Biochemist: Which surface of the target does this minibinder cover?

Structural biologist: A helix with exposed hydrophobic side chains, the loop after it and the edge of a strand, all on a putative transcriptional regulator from Neorhizobium. Every structure and binding verdict here comes from computation, not measurement.

Biochemist: The target sequence is: MATLRINIATASDIIADFEASRNPGKPTYSFATWQDLHAALTPNRVAILAAMKNRGGMTMREVSRLVKRDFRPVHADLAGLLKIGLLDRHEAGVIFPYTDVHIDISDISKAA

The 68-residue starting binder is: MSKSKYAEQALLELLAGKALNAYAIYEAFEKLHESPDGEALKKELKAAKDDIEKKVEIYKEFLKKYLQ

The two are predicted to dock like this:
Amino acid sequence: MATLRINIATASDIIADFEASRNPGKPTYSFATWQDLHAALTPNRVAILAAMKNRGGMTMREVSRLVKRDFRPVHADLAGLLKIGLLDRHEAGVIFPYTDVHIDISDISKAA
Amino acid sequence: MSKSKYAEQALLELLAGKALNAYAIYEAFEKLHESPDGEALKKELKAAKDDIEKKVEIYKEFLKKYLQ
Repeated sequence: MATLRINIATASDIIADFEASRNPGKPTYSFATWQDLHAALTPNRVAILAAMKNRGGMTMREVSRLVKRDFRPVHADLAGLLKIGLLDRHEAGVIFPYTDVHIDISDISKAA
Repeated sequence: MSKSKYAEQALLELLAGKALNAYAIYEAFEKLHESPDGEALKKELKAAKDDIEKKVEIYKEFLKKYLQ
């Protein structure tokens, strides 16, 4: 069972942690700022990830039917999620290969 | 080819600066330290002392060489 951790950390933060042997030990996707995270994870995109988690690969039209939204805006959201690397391409279409997502905003004060 | 894939991904993410797969970056850095250039990398990192921004540039430079 794999949970994706999403947090706020810059390249400098990640390298400092590596140098100090503070490996996260699990799948982690980091945004440099809260603003970057907020811009990338719109409510519609979060709903797509929530619907796709713990499922196999699926076509973009299957995702559209799953979230009950028009295909064109769903396709745009999926393309955006693929571009930032939160979704992967799959033989059957797209996949979100995690059972859950943990958004850790404990570091949000660093951006201030 | 997992180490080569992670190294290319790590370099692109460090250059773009938007979203970073921290786990992939850690894997790439470990492989870089294990590579033939690892001793030279360690020397440059030691010379950078506590300058993390300089260390970011050092890792980028060595990743470029590793991917040749």

How do they meet?

Structural biologist: Binder Leu20 and Ala22 form backbone hydrogen bonds with target Ser30 and Thr28. The binder's second and fourth helices cover target Ile14, Ile15 and Phe18, while its Lys55 and Tyr59 make polar contacts with target Glu19.

Biochemist: Is the Tyr23Pro/Leu45Phe variant predicted to be the better binder?

Structural biologist: No, far worse. Binder Tyr23 originally grazes target Pro27 and Thr28, and Leu45 grazes target Glu19. The variant cannot be placed reliably. Proline removes a backbone hydrogen-bond donor beside the target strand, which may matter, but neither change is tested alone.

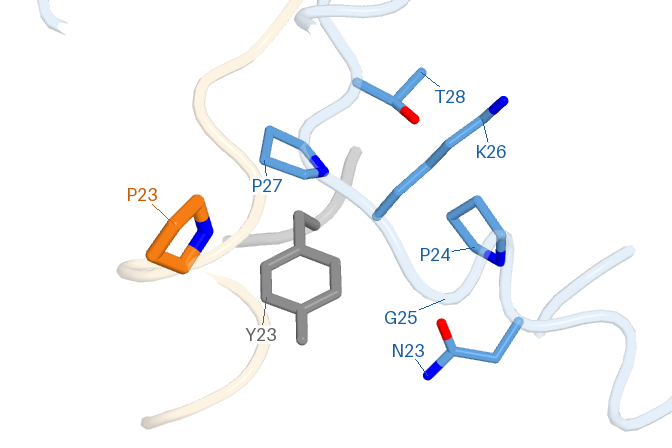
Tyr23Pro is overlaid on the earlier pose beside target Pro27 and Thr28, with the old side chain gray, the new one orange and target residues blue. These views use one predicted model apiece and draw its polar contacts as dashes; some don't hold up in repeat predictions, and the text doesn't count them.

Biochemist: Would I regret ordering Tyr23Leu/Phe29Ile/Leu45Phe?

Structural biologist: Probably; predicted binding gets worse. Binder Leu23 and Phe45 settle against target Pro27 and Glu19, respectively, but Ile29 keeps only target Phe18, losing Ile15. Binder Tyr26 also leaves target Ile14, and Tyr59 loses its hydrogen bond to target Glu19. Those losses may outweigh the gains at the edges.

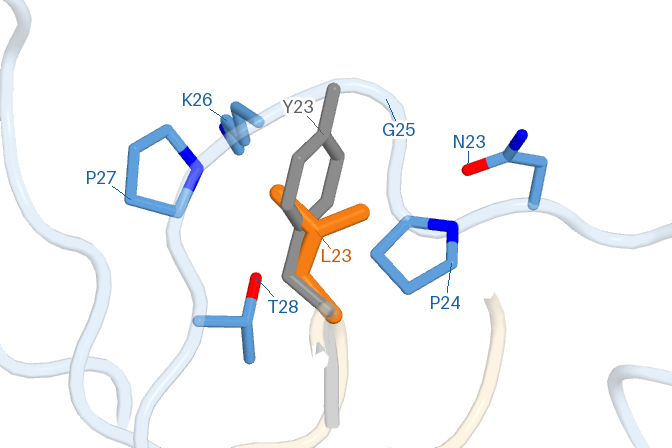
Tyr23Leu is shown beside the target stretch from Asn23 to Thr28.

Biochemist: Does Tyr26Val help or hurt?

Structural biologist: Neither, by prediction. The binder's tyrosine contacts target Ile14, Phe18, Asn23 and Pro24, and hydrogen-bonds to the Phe18 backbone. Valine retains only the Phe18 and Asn23 packing, suggesting that the ring and its hydrogen bond are dispensable here. The starting design remains the running best.

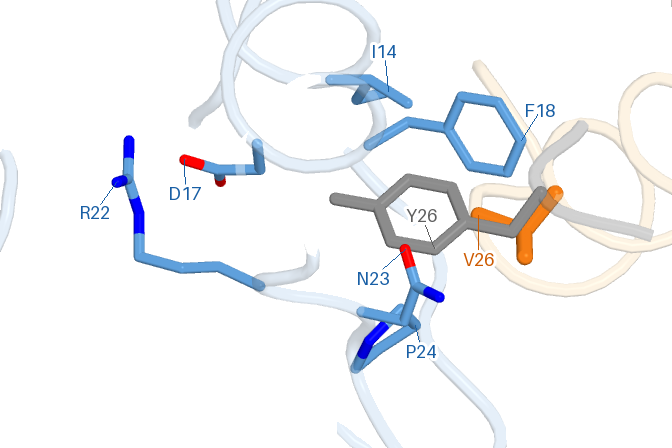
Tyr26Val is shown with target Ile14, Phe18, Asn23 and Pro24.

Biochemist: Is Tyr23His/Tyr26Arg/Glu53Val expected to bind better?

Structural biologist: No, worse. It replaces both binder tyrosines near the target loop, plus Glu53, which only skims target Ser12. Arginine may suit the hydrophobic patch at target Phe18 less well than tyrosine or valine, but there is no dependable pose to check that against.

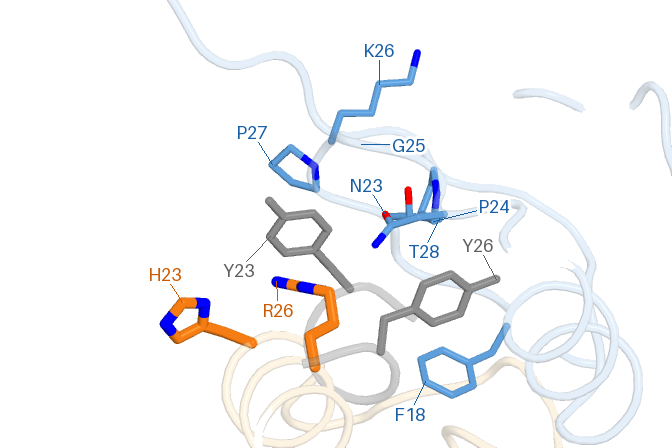
Tyr26Arg and Tyr23His are overlaid on the earlier pose near target Phe18, Pro24 and Pro27.

Biochemist: Would ordering Lys18Tyr/Ala22Leu/Phe29Tyr be cause for regret?

Structural biologist: Probably; modelled binding is far worse, and the placement is uncertain. Beforehand, binder Lys18 lightly touches the target around Ala32 and Asp36, Ala22 nestles against target Ile14 and Thr28, and Phe29 covers target Ile15 and Phe18. Leucine might crowd the backbone pairing, or the hydroxyl at 29 might be costly to bury.

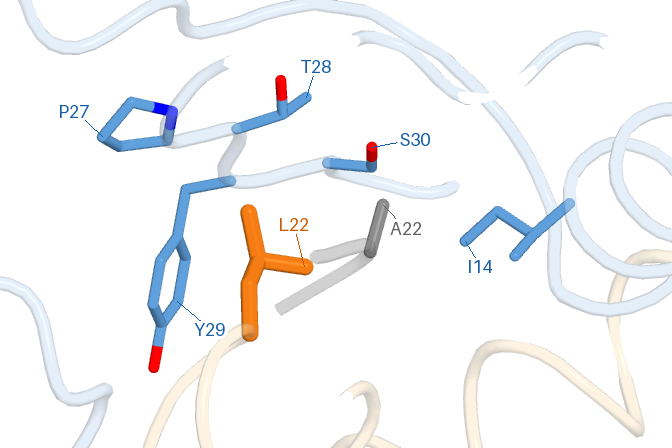
Ala22Leu is superimposed on the earlier pose beside target Ile14, Thr28 and Ser30.

Biochemist: Does Asn21Ser/Ile52Ala help or hurt?

Structural biologist: Neither; computed binding is about the same. Both binder side chains shrink, so position 21 loosens on target Tyr29, and position 52 leaves target Ala16 and scarcely reaches Ser12. Binder Val56 gains target Ala11, while Tyr59 loses its hydrogen bond to target Glu19. Neither original side chain seems essential, but both stay.

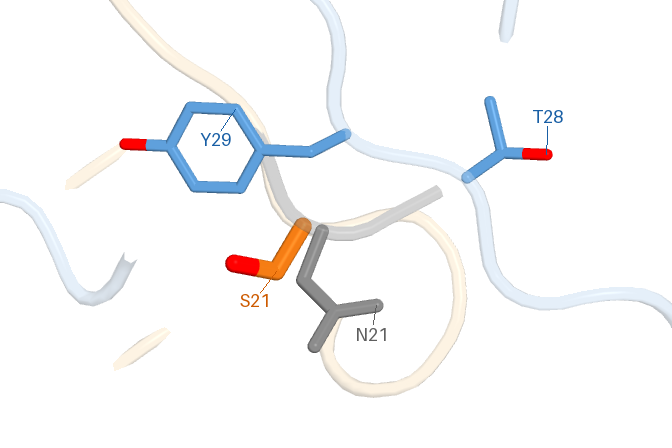
Asn21Ser is shown next to target Thr28 and Tyr29.

Biochemist: Is Leu12Ala predicted to be the better binder?

Structural biologist: No, comparable. This position in the binder's first helix makes no lasting target contact with either side chain, which probably explains the indifference. The running best is still the start.

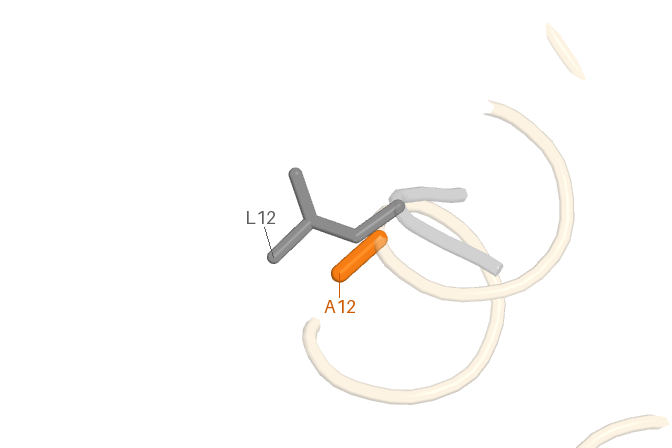
Leu12Ala is shown with no target residue close enough to draw.

Biochemist: Is Leu14Thr/Lys18Val/Tyr26His something I'd regret ordering?

Structural biologist: Probably; it is predicted to bind far worse. Binder Leu14 originally brushes target Ala11, loop residue Lys18 lies near target Asp36, and Tyr26 rests on target Phe18. No convincing pose emerges, so contacts cannot explain the drop. Threonine's weaker preference for helices is one possible contributor.

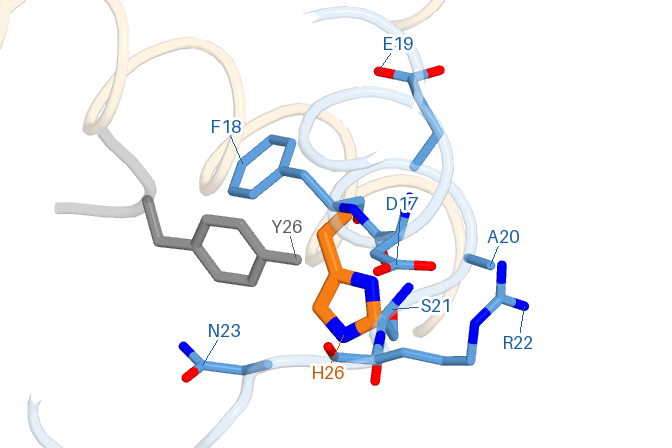
Tyr26His is overlaid on the earlier pose alongside target Asp17 through Asn23.

Biochemist: Does Leu20Met/Phe29Leu/Glu30Lys help or hurt?

Structural biologist: It helps greatly in the prediction and becomes the running best. On the binder's strand, Met20 keeps leucine's contacts with target Thr10, Ala11 and Ile14, and the backbone bond to Ser30. Binder Leu29 gives up target Ile15, but positions 29 and 30 both still touch target Phe18. Elsewhere, binder Leu14, Lys18 and Tyr26 now lie against target Ala11, Asp36 and Arg22, respectively. Flexible methionine and smaller leucine may let the surfaces seat better, though no single change can take the credit.

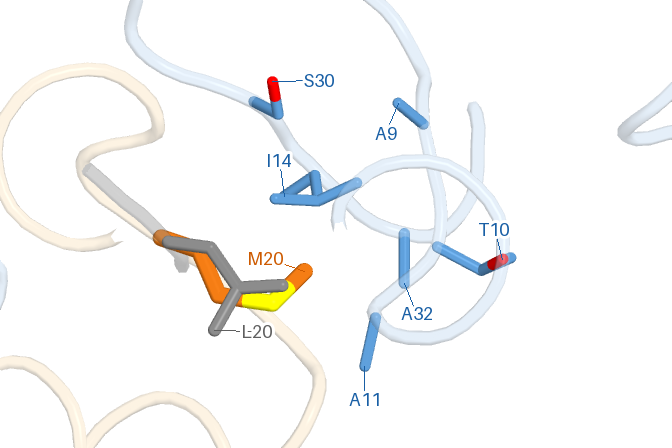
Leu20Met is shown among target Thr10, Ala11, Ile14 and Ser30.

Biochemist: On that background, is Ala19Asp/Ala22Arg predicted to bind better?

Structural biologist: No, far worse. Both binder positions keep their partners, while Asp19 adds target Ile84 and Arg22 adds target Pro24 and a salt bridge to Asp17. Binder Tyr26 loses target Arg22. The added contacts mislead, perhaps because burying aspartate against target Tyr29, Phe31 and Ile84 strips water from its charge.

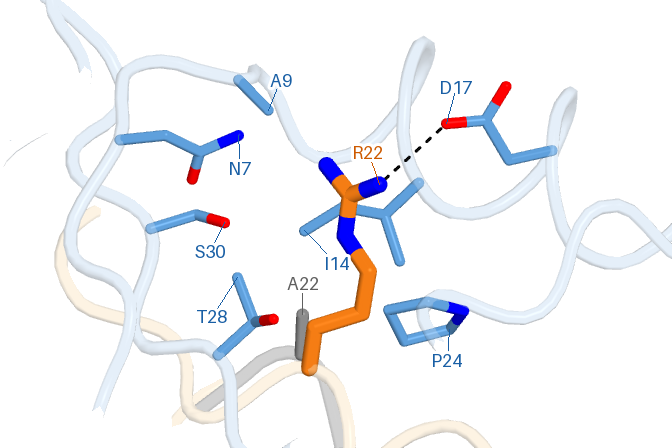
Ala22Arg is shown with target Ile14, Asp17, Pro24 and Thr28.

Biochemist: Would I regret ordering Glu13Gln?

Structural biologist: No, it improves predicted binding and is carried forward. Glutamate in the binder's first helix hardly reaches target Ile84, whereas glutamine hydrogen-bonds to its backbone. An amide can donate to a carbonyl as a carboxylate cannot, a plausible reason for the gain. Binder Ala19 also picks up target Ile84, although Tyr26 loses its bonds to the backbone of target Phe18 and Arg22.

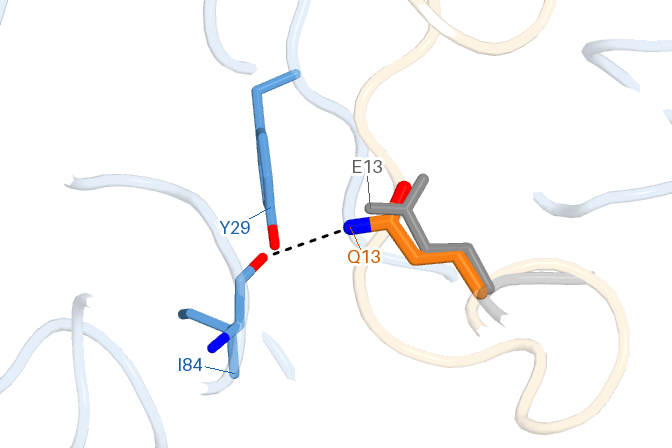
Glu13Gln is shown near target Tyr29 and Ile84.

Biochemist: Does His33Phe/Ile52Leu help or hurt?

Structural biologist: It helps computed binding, so both changes join the running best. Binder Phe33 meets target Phe18 as histidine does, perhaps offering a more suitably nonpolar ring. Binder Leu52 keeps target Ala16 but releases Ser12. Binder Leu14 gains target Ile14 and Ile15, and Met20 gains target Ala32, while binder Tyr26 and Lys30 lose some packing. This round cannot separate the two changes.

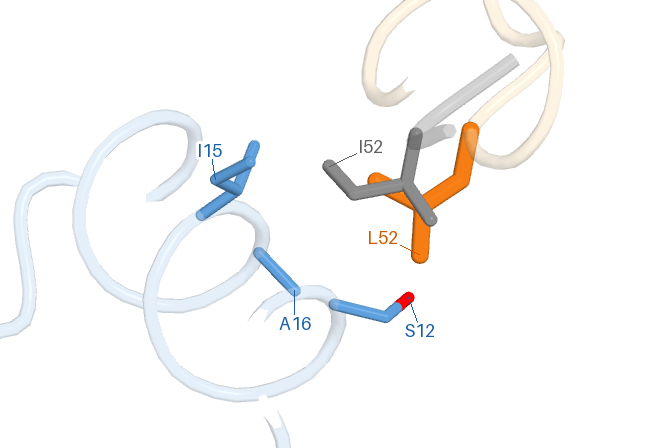
Ile52Leu is shown beside target Ser12, Ile15 and Ala16.

Biochemist: Is Lys18Gly/Leu29Tyr expected to be the better binder?

Structural biologist: No, far worse. Binder Lys18 has a backbone bond to target Ala32 and leans on Asp36; glycine loses both. Binder Tyr29 still reaches target Phe18, but the binder shifts and its Tyr23 loses a backbone bond to target Thr28. A floppier loop or the bulkier ring could be disturbing the pairing along the strand.

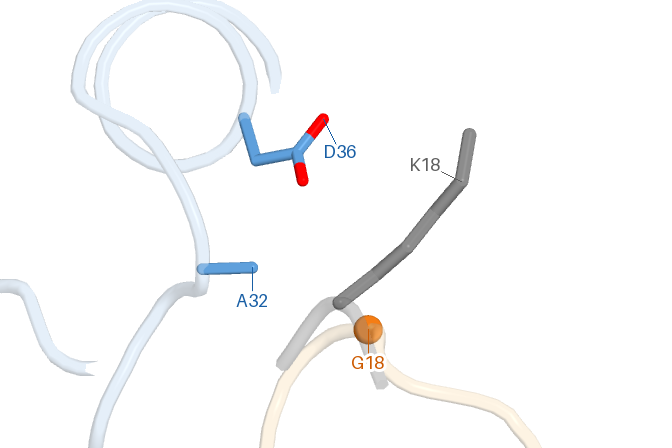
Lys18Gly is shown with target Ala32 and Asp36.

Biochemist: Would I be sorry to order Ala22Val/Lys30Met/Phe33His?

Structural biologist: Probably; modelled binding gets worse. Binder Val22 keeps alanine's contacts, Met30 engages target Phe18 more than lysine does, and His33 stays on that ring. However, binder Tyr23 trades its backbone bond with target Thr28 for a hydrogen bond to Lys26, and binder Ile25 leaves target Ile14. Branched valine may act as a wedge, or the more polar histidine may contribute.

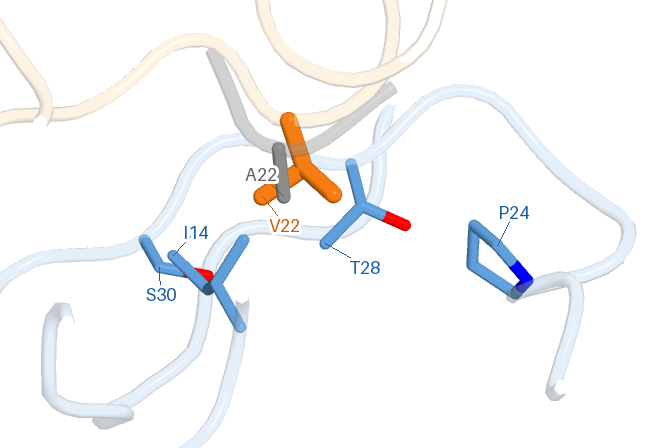
Ala22Val is shown among target Ile14, Pro24, Thr28 and Ser30.

Biochemist: Does Leu52Lys/Tyr59His help or hurt?

Structural biologist: It hurts predicted binding badly. In the binder's fourth helix, Lys52 loses target Ala16 and only skims Ser12. Binder His59 keeps target Ile15 and Glu19, but loses tyrosine's contact with Phe18 and its hydrogen bond to Glu19. That bond also vanishes in the neutral Asn21Ser/Ile52Ala round, so reduced hydrophobic cover seems the likelier cause.

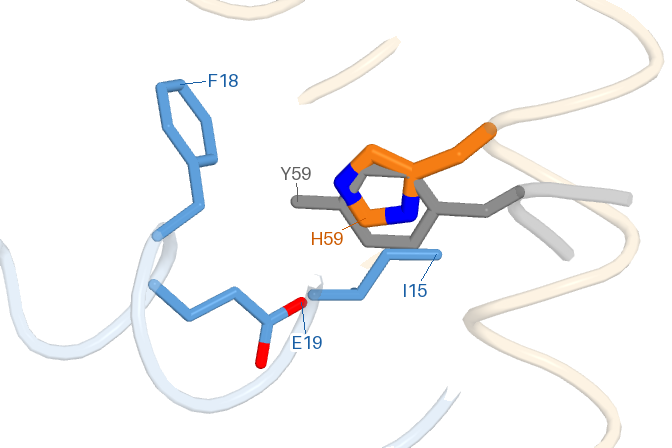
Tyr59His is shown against target Ile15, Phe18 and Glu19.

Biochemist: Is Gln13Val/Leu29Tyr predicted to bind better?

Structural biologist: No, far worse, with no trustworthy bound arrangement. Valine's side chain cannot reproduce binder Gln13's hydrogen bond to target Ile84, and tyrosine brings bulk and a hydroxyl where binder Leu29 meets target Phe18. Either could be responsible.

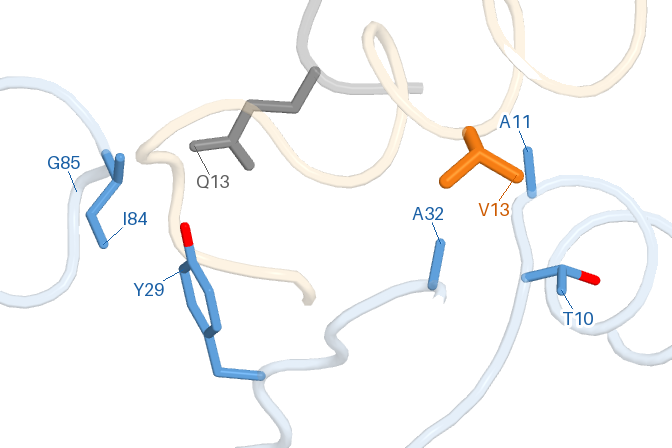
Gln13Val is overlaid on the earlier pose near target Tyr29, Ile84 and Gly85.

Biochemist: Which design is best overall?

Structural biologist: The one carrying Glu13Gln/Leu20Met/Phe29Leu/Glu30Lys/His33Phe/Ile52Leu. It is predicted to bind far better than the start, with a confidently modelled interface.

Its sequence is: MSKSKYAEQALLQLLAGKAMNAYAIYEALKKLFESPDGEALKKELKAAKDDLEKKVEIYKEFLKKYLQ

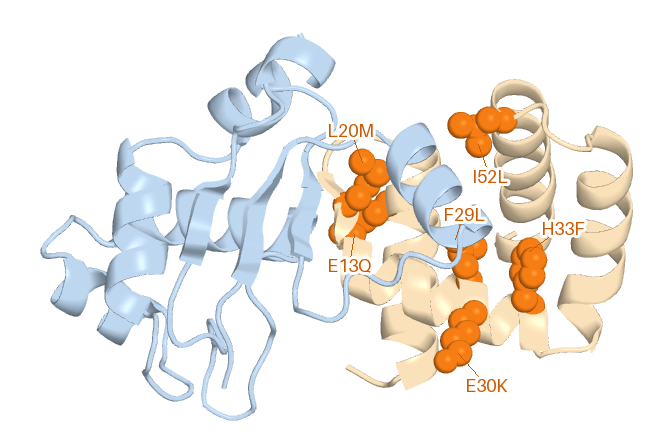
The whole final complex is shown with the target pale blue, the binder pale orange and side chains that differ from the start as orange spheres.

Biochemist: So what does this target want from a binder?

Structural biologist: The predictions favor backbone pairing beside a snug hydrophobic cover. Binder residues 18 to 23 run along target Thr28 to Ala32, with lysine at 18, small alanines at 19 and 22, methionine at 20 and tyrosine at 23. Nonpolar binder Leu14, Ile25, Leu29, Phe33, Leu52 and Val56 cover the target helix around Ile14, Ile15 and Phe18, helped by the ring of binder Tyr59. At the margins, they favor a hydrogen-bond donor at binder 13 for target Ile84, the only gain traced to one change, and retain binder Lys55 opposite target Glu19.

They disfavor binder variants that enlarge Ala22, put tyrosine at 29, replace Lys18 or Tyr23, shorten Tyr59, or place a charge at 19 or 52. Each of those warnings comes from combined changes, so the individual blame remains an inference.